# Side-chain changes in a minibinder against a Bacillus DUF1934 protein

The starting design was a helical minibinder of 85 residues, set against a largely β-stranded DUF1934 domain-containing protein from Bacillus. All structures and binding effects described here were computed, and none was measured.

Target sequence: MGQSEGVAVQITFSSEINDQGEKAHFSFATTGLYYIKGRNSYLRFDEKLHNGESVKTTVRWSNHEAWIKRTGTVTMKLPFIVGETTKGMYENVQGKMEMTANTDKIQSSWNPRDKQGDFELQYRLSMLGNKLGIYQIVIQFKEENHS

Starting binder sequence: MKEKFKKLLEKFKEKLENGNSDDIKEILKELKKVFIKILAKGEFDKKIEFKLKQLFLIAGFGSSDVSGVFFSLFKEYLKYKKKKK

Co-folded model of the target and the binder:
């Protein structure tokens, strides 16, 4: 993996919530950029809103730490540190909600032969002091440009 | 009211994949309306509570355009929990 500029990737973003035995899943596919800066890996992609506006999402990770940041119509930053509780904020035009994450797992891999990688994150989420359950995020990404 | 809320949430998830903005606006408006009625009629239970949490799963890291509706519903949920304590 190079350290120059980002590469275009196909991204599958999957998330699952488990709360007291109830499960739900949500996923989407998009395209974005994958790059490395120093010790950190980054995925950056846009979400097209149904009203034509965009939100930019950046996922950054290293061995034991990560954050997810969203900018645009929504502003959000939620840091993750394995084995710790961290605080974040979710904000829109209607107000701010404090979040906390107790992170159980951060894992990633990169296959240089297939030009694809995985990022996995598992944490317990609370919002304004109310538990929302156990979240698992799996992001699969694969380099687009082979022709 | 509970079944209507569940069906609206499923329909909302489908419409996010299709990208129809007019339908999405209408579904969001109905979701809030139905949720408030559920609370008022005493129909709130653990299944409806989980559906609210599921709405944030949709809104959190992938579908930001629902955050306003989630904030509104979550505030009503917090008022409901406070009265129950």
């Amino acid at each position: 993996m190079g350290q120059s500029e980002g590469v275009a990737v196909q991204i599958t973003f999957s998330s699952e919530i488990n709360d007291q035995g109830e499960k739900a899943h949500f996923s989407f596919a998009t395209t974005g950029l994958y790059y490395i800066k120093g010790r950190n890996s980054y995925l950056r992609f846009d979400e097209k809103l149904h009203n034509g506006e965009s939100v930019k999402t950046t996922v950054r990770w290293s061995n034991h730490e990560a954050w997810i940041k969203r900018t645009g119509t929504v502003t959000m930053k939620l840091p993750f540190i394995v084995g710790e509780t961290t605080k974040g904020m979710y904000e829109n035009v209607q107000g701010k909600m404090e979040m906390t994450a107790n992170t159980d797992k951060i894992q990633s891999s990169w296959n240089p032969r297939d030009k694809q990688g995985d990022f996995e994150l598992q944490y317990r989420l609370s919002m304004l002091g109310n538990k929302l359950g156990i979240y698992q995020i799996v992001i699969q990404f694969k380099e687009e440009n082979h022709s | 009211m509970k079944e209507k809320f569940k069906k609206l949430l499923e329909k909302f998830k489908e419409k996010l994949e299709n990208g129809n903005s007019d339908d999405i606006k209408e579904i969001l408006k109905e979701l809030k309306k139905v949720f408030i009625k559920i609370l008022a009629k005493g129909e709130f239970d653990k299944k409806i509570e989980f559906k609210l949490k599921q709405l944030f799963l949709i809104a959190g890291f992938g579908s930001s355009d629902v955050s306003g509706v989630f904030f509104s519903l979550f505030k009503e949920y917090l008022k409901y929990k406070k009265k129950k304590k």

The binder's third and fourth helices made most of the contacts. On helix 3, Phe50 and Leu57 lay against the target strands carrying Ile17 and Ala24, and Lys53 formed a salt bridge with target Asp19. On helix 4, Phe71 and Phe74 rested around target Met97, and Lys81 hydrogen-bonded to target Asn130. Each mutant was made from, and compared with, the best design so far, called the incumbent.

## 1. K53M and F74W

The mutant carrying K53M and F74W was predicted to bind far more weakly than the starting design. On helix 3, Lys53 had paired with target Asp19 and hydrogen-bonded to the backbone of Lys131; uncharged methionine kept only a contact with Leu132. On helix 4, Trp74 gave up target Met97 and reached Asn130 and Leu132. The lost salt bridge was a plausible cost, though the two changes were not separated.

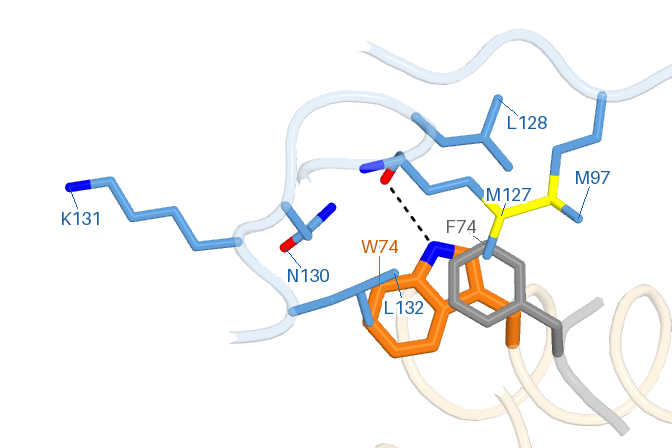
F74W near target Met97, Met127 and Leu128, with the old side chain gray, the new one orange and target residues blue. Here and below, any dashes link polar atoms that lie close in one sampled model; the text goes by what most predictions agree on, which may be fewer bonds.

## 2. K53Y and S72R

K53Y with S72R weakened the predicted affinity. Tyr53 lay against target Ile17, Asp19 and Leu132, but lacked both of lysine's polar bonds. On helix 4, Ser72 had grazed target Gln94, whereas arginine found no lasting partner. Nonpolar contact at position 53 may have been a poor substitute for charge.

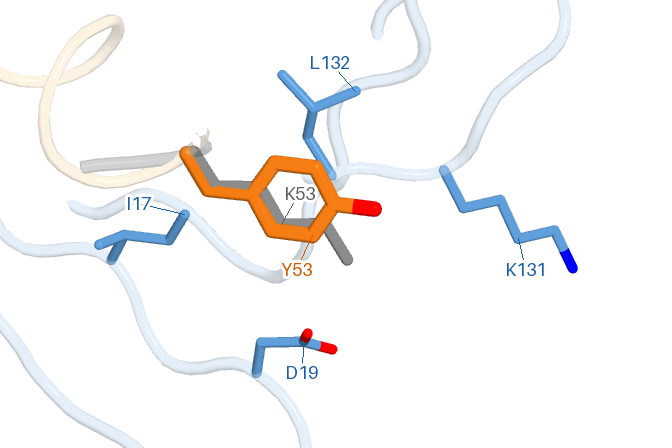
K53Y beside target Ile17, Asp19 and Leu132.

## 3. K53V and L57V

In the modelled complex, K53V with L57V reduced affinity greatly. The mutant could not be placed on the target with confidence, so its contacts were unknown. Short, β-branched valine favors helices poorly, and could probably reproduce neither Lys53's salt bridge nor Leu57's reach from target Ser15 to Phe26 and Tyr135.

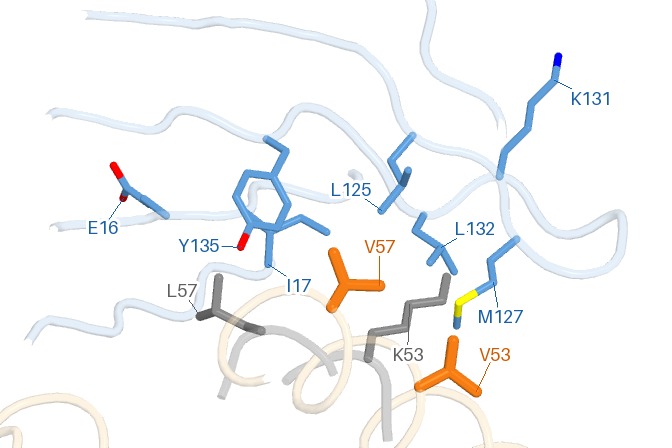
K53V and L57V with target Ile17, Leu132 and Tyr135.

## 4. S63N and S64L

The computed effect of S63N and S64L on binding was unfavorable. These serines, in the loop before helix 4 and at its start, had made little contact. Asn63 only brushed target Glu47, and Leu64 skimmed Leu49, Thr73 and Val74. The larger side chains gained no firm hold, but the contacts did not clearly explain the decline.

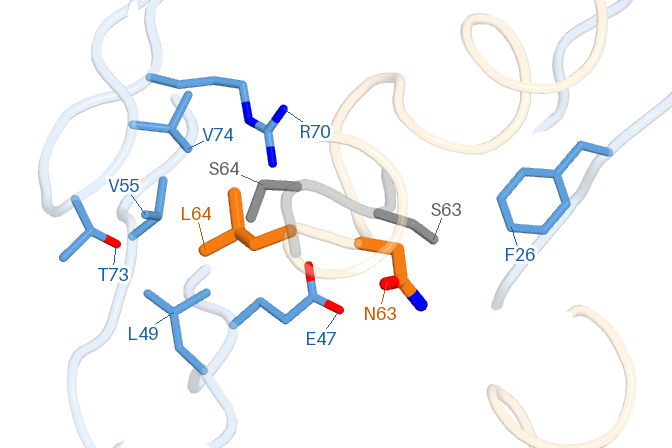
S63N and S64L near target Glu47, Leu49, Thr73 and Val74.

## 5. F56M and D65S

With F56M and D65S, the binder was expected to bind more weakly than the incumbent. Phe56, on helix 3, had covered target Tyr90, Leu125, Met127 and Leu132; the slimmer methionine missed Leu125. On helix 4, Ser65 lost the aspartate's hydrogen bond to target His50. Either loss could have contributed.

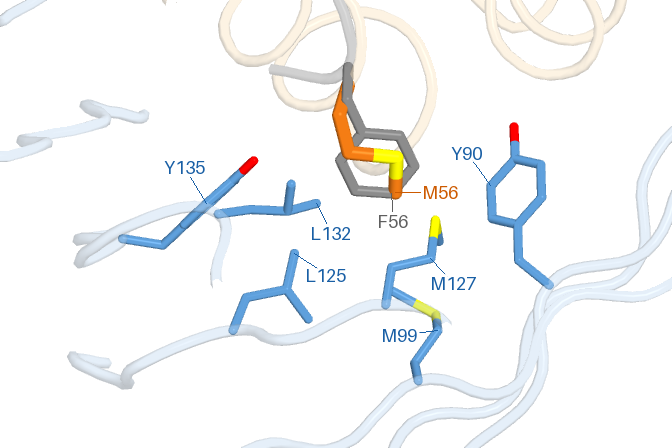
F56M among target Tyr90, Leu125, Met127 and Leu132.

## 6. F61W

F61W improved the predicted affinity. At the end of helix 3, phenylalanine had touched only target Phe13. Tryptophan also reached Phe26, Ile68 and Arg70, and its backbone hydrogen-bonded to Arg70. The larger ring apparently filled spare room in a mostly hydrophobic site, outweighing the loss of a backbone hydrogen bond from binder Ala59 to target Tyr90. This mutant became the incumbent.

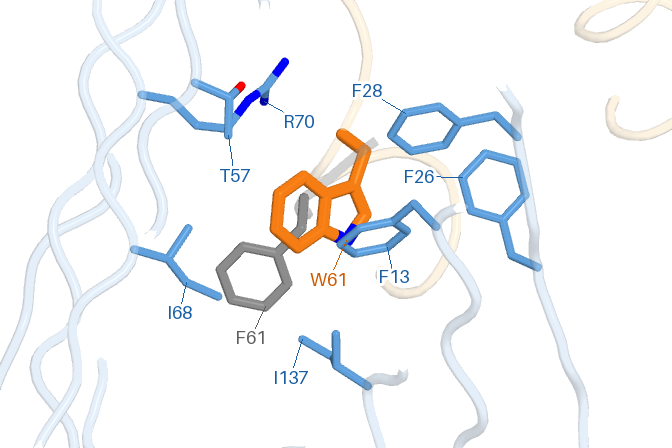
F61W among target Phe13, Phe26, Ile68 and Arg70.

## 7. S21V and F71W

S21V with F71W was an affinity-reducing pair in the model. On helix 2, Val21 touched target His50 as serine had. On helix 4, Trp71 stayed against the target's Asn92 and Gln94 to Met97, but lost Tyr90. Binder Gly60 also lost its backbone hydrogen bond to Tyr90, suggesting a poorer fit around that ring.

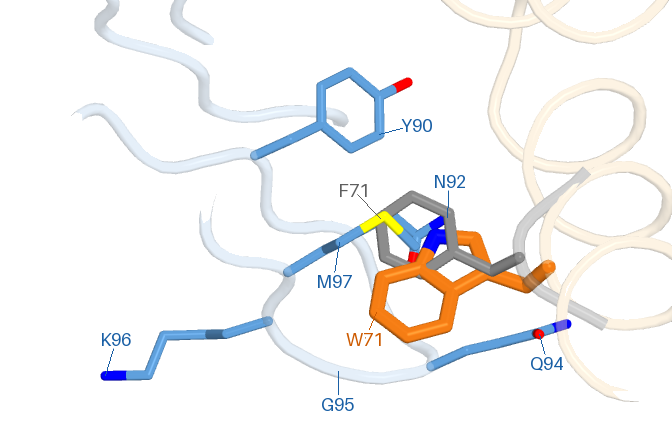
F71W beside target Tyr90, Asn92 and Met97.

## 8. Q54V and F71W

Q54V with F71W had an unfavorable effect on predicted binding. On helix 3, valine preserved glutamine's contact with target Ala24. Trp71 lost both Tyr90 and Asn92 of the target, and binder Lys75 lost its hydrogen bond to the Gln94 backbone. The recurring decline pointed toward the tryptophan without isolating it.

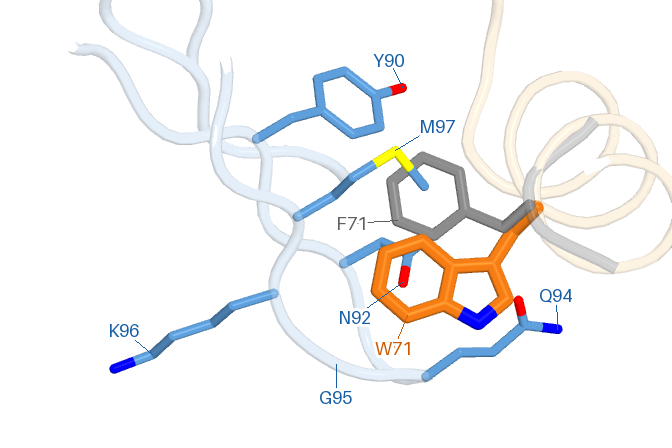
F71W with target Tyr90, Asn92, Gln94 and Met97.

## 9. L57N and I58R

The mutant bearing L57N and I58R, both on helix 3, was predicted to bind more strongly than the incumbent. Leu57 had made broad nonpolar contact. Asparagine covered less surface but hydrogen-bonded to the side chain and backbone of target Ser15, while its own backbone bonded to Tyr135. Arg58 lay against target Phe26 as isoleucine had. Further away, binder Ser64 exchanged bonds with target Glu53 for bonds with Thr73 and Val93.

An amide can both donate and accept hydrogen bonds, which may have suited the polar groups around Ser15, although neither change was tested alone. Both were carried forward with F61W.

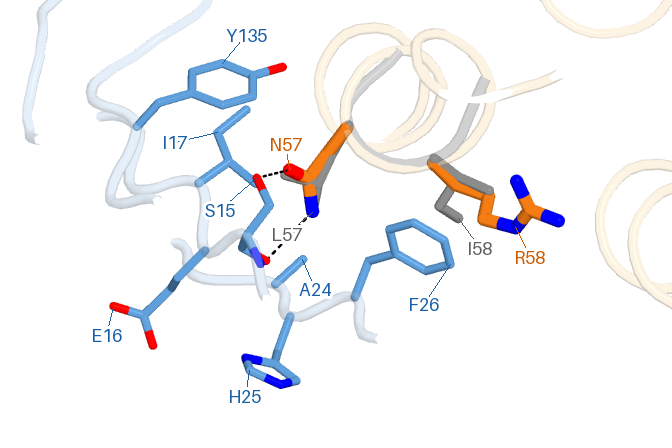
L57N and I58R near target Ser15, Ile17, Phe26 and Tyr135.

## 10. Q54V and K82S

Q54V with K82S sharply weakened the computed affinity. Val54 still met target Ala24, and position 82, on helix 4, had no stable contact before or after. These local contacts did not explain the result. Elsewhere, binder Phe56 lost target Tyr90 and Met99, and binder Asn57 lost its bond to the Ser15 backbone.

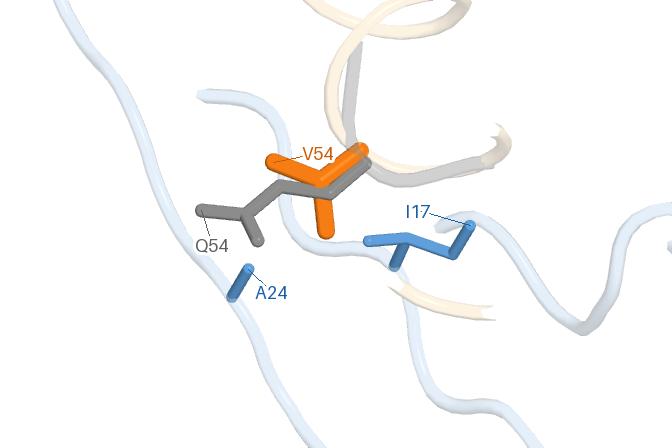
Q54V beside target Ile17 and Ala24.

## 11. L78F

L78F was strongly affinity-reducing in the modelled complex. Late in helix 4, leucine had only grazed target Leu128 and Asn130, and phenylalanine pressed against both. However, binder Phe56 lost target Tyr90, Met99 and Leu125. Extra bulk at the edge may have shifted the binder at the expense of central contacts.

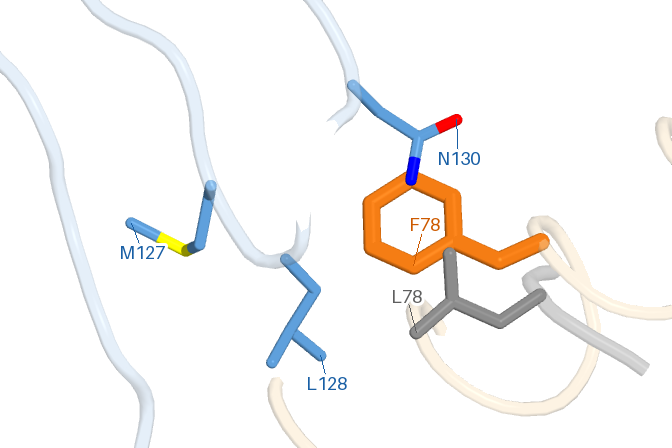
L78F against target Leu128 and Asn130.

## 12. G60S and K81L

The predicted effect of G60S and K81L was highly unfavorable. On helix 3, the Gly60 backbone had bonded to target Arg70 and Tyr90; serine kept only Arg70, although binder Ala59 gained bonds to both. Near the end of helix 4, Leu81 could not replace lysine's hydrogen bond to target Asn130. Binder Asn57 also lost part of its hold on target Ser15.

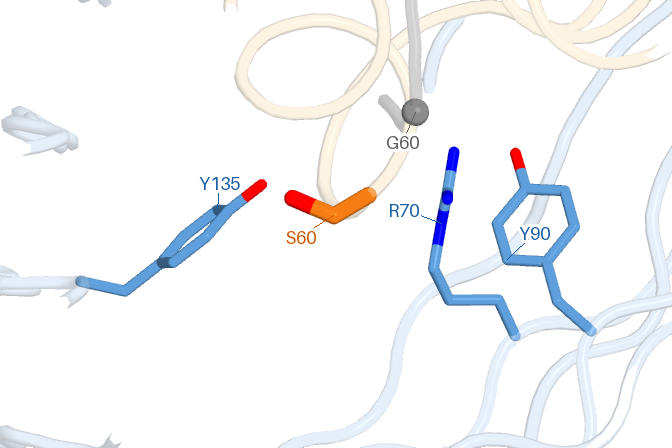
G60S near target Arg70 and Tyr90.

## 13. Y77V

The Y77V mutant was expected to bind much more weakly than the incumbent. On helix 4, tyrosine had lightly touched target Asn130, and valine made no persistent contact. So small a loss hardly explained the outcome. The effect may have been indirect, since binder Phe56 also parted from target Met99 and Leu125.

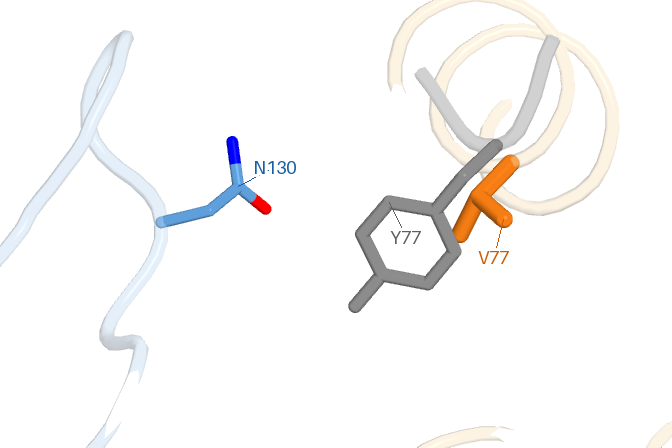
Y77V near target Asn130.

## 14. K81L

K81L alone greatly weakened the predicted affinity. Leucine again merely brushed target Asn130, and binder Asn57 again lost its bond to the Ser15 backbone. Lysine's long, polar side chain probably helped to anchor this end of the helix. K81L could thus have accounted for the decline in mutant 12, leaving the effect of G60S unresolved.

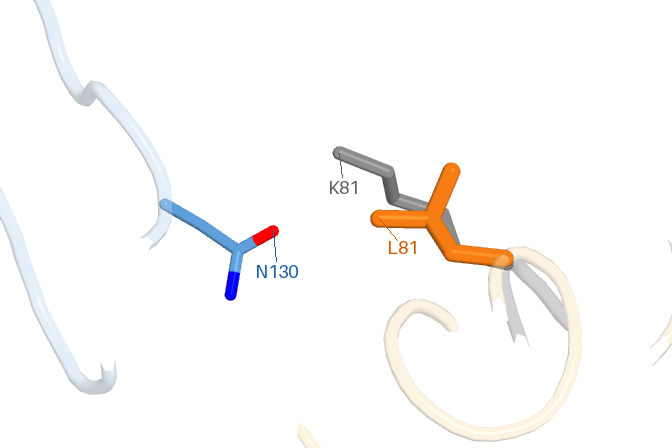
K81L beside target Asn130.

## 15. F71W and L78F

Together, F71W and L78F reduced the modelled affinity severely. Trp71 kept target Tyr90, Gln94 and Met97 but lost Asn92, Gly95, Lys96 and Met127. Phe78 lay against target Met97, Leu128 and Asn130. L78F had already fared badly alone, so tryptophan's share was uncertain, although it touched less of the target than phenylalanine in every mutant that carried it.

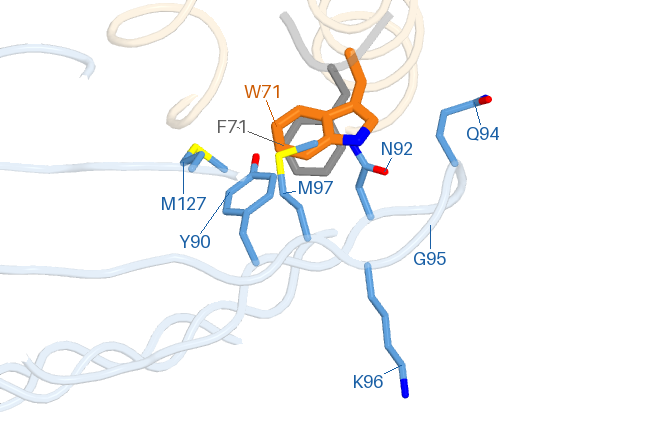
F71W among target Tyr90, Asn92, Met97 and Met127.

## 16. G62L

The computed effect of G62L on binding was very unfavorable. In the loop after helix 3, the glycine backbone had hydrogen-bonded to target Arg70. Leucine lost that bond and only skimmed Leu49, while binder Phe56 lost target Met99, Leu125 and Leu132. The turn probably depended on glycine's small size or backbone freedom.

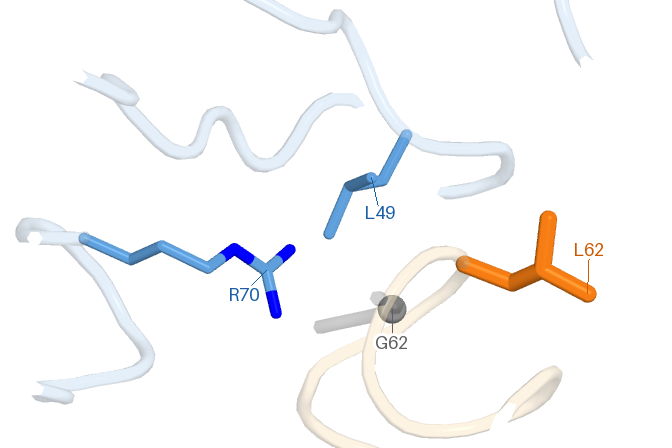
G62L near target Leu49 and Arg70.

## The final design and the target's preferences

The best design was mutant 9, carrying L57N, I58R and F61W. It was predicted to bind far more strongly than the starting design, and its interface was modelled with confidence.

Final binder sequence: MKEKFKKLLEKFKEKLENGNSDDIKEILKELKKVFIKILAKGEFDKKIEFKLKQLFNRAGWGSSDVSGVFFSLFKEYLKYKKKKK

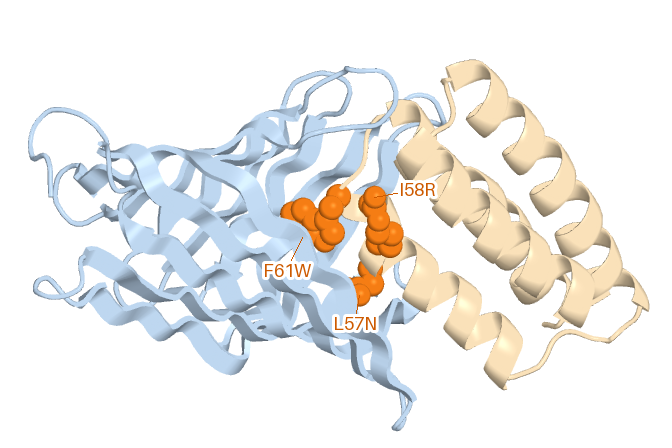
The final complex, with the target pale blue, the binder pale orange and the changed side chains as orange spheres.

The predictions favored an aromatic interface held by specific polar bonds. The clearest gain came from tryptophan at binder position 61, against target Phe13, Phe26, Ile68 and Arg70. Asparagine at 57, bonded to target Ser15, was favored in combination with arginine at 58. Phenylalanines at 56, 71 and 74 covered the target surface around Tyr90, Met97 and Met127, and Phe50, never varied, covered Ile17 and Ala24. Lysines were preferred at 53 and 81, facing target Asp19 and Asn130, as was glycine at 62 beside Arg70.

The predictions argued against leucine at 62 or 81, valine at 77 and phenylalanine at 78, each tested alone. On the weaker evidence of paired changes, they also disfavored removing the charge at 53, valine at 54 and tryptophan at 71. Added bulk appeared useful where the target had room for it, and costly where it disturbed the contacts of binder positions 56 and 57.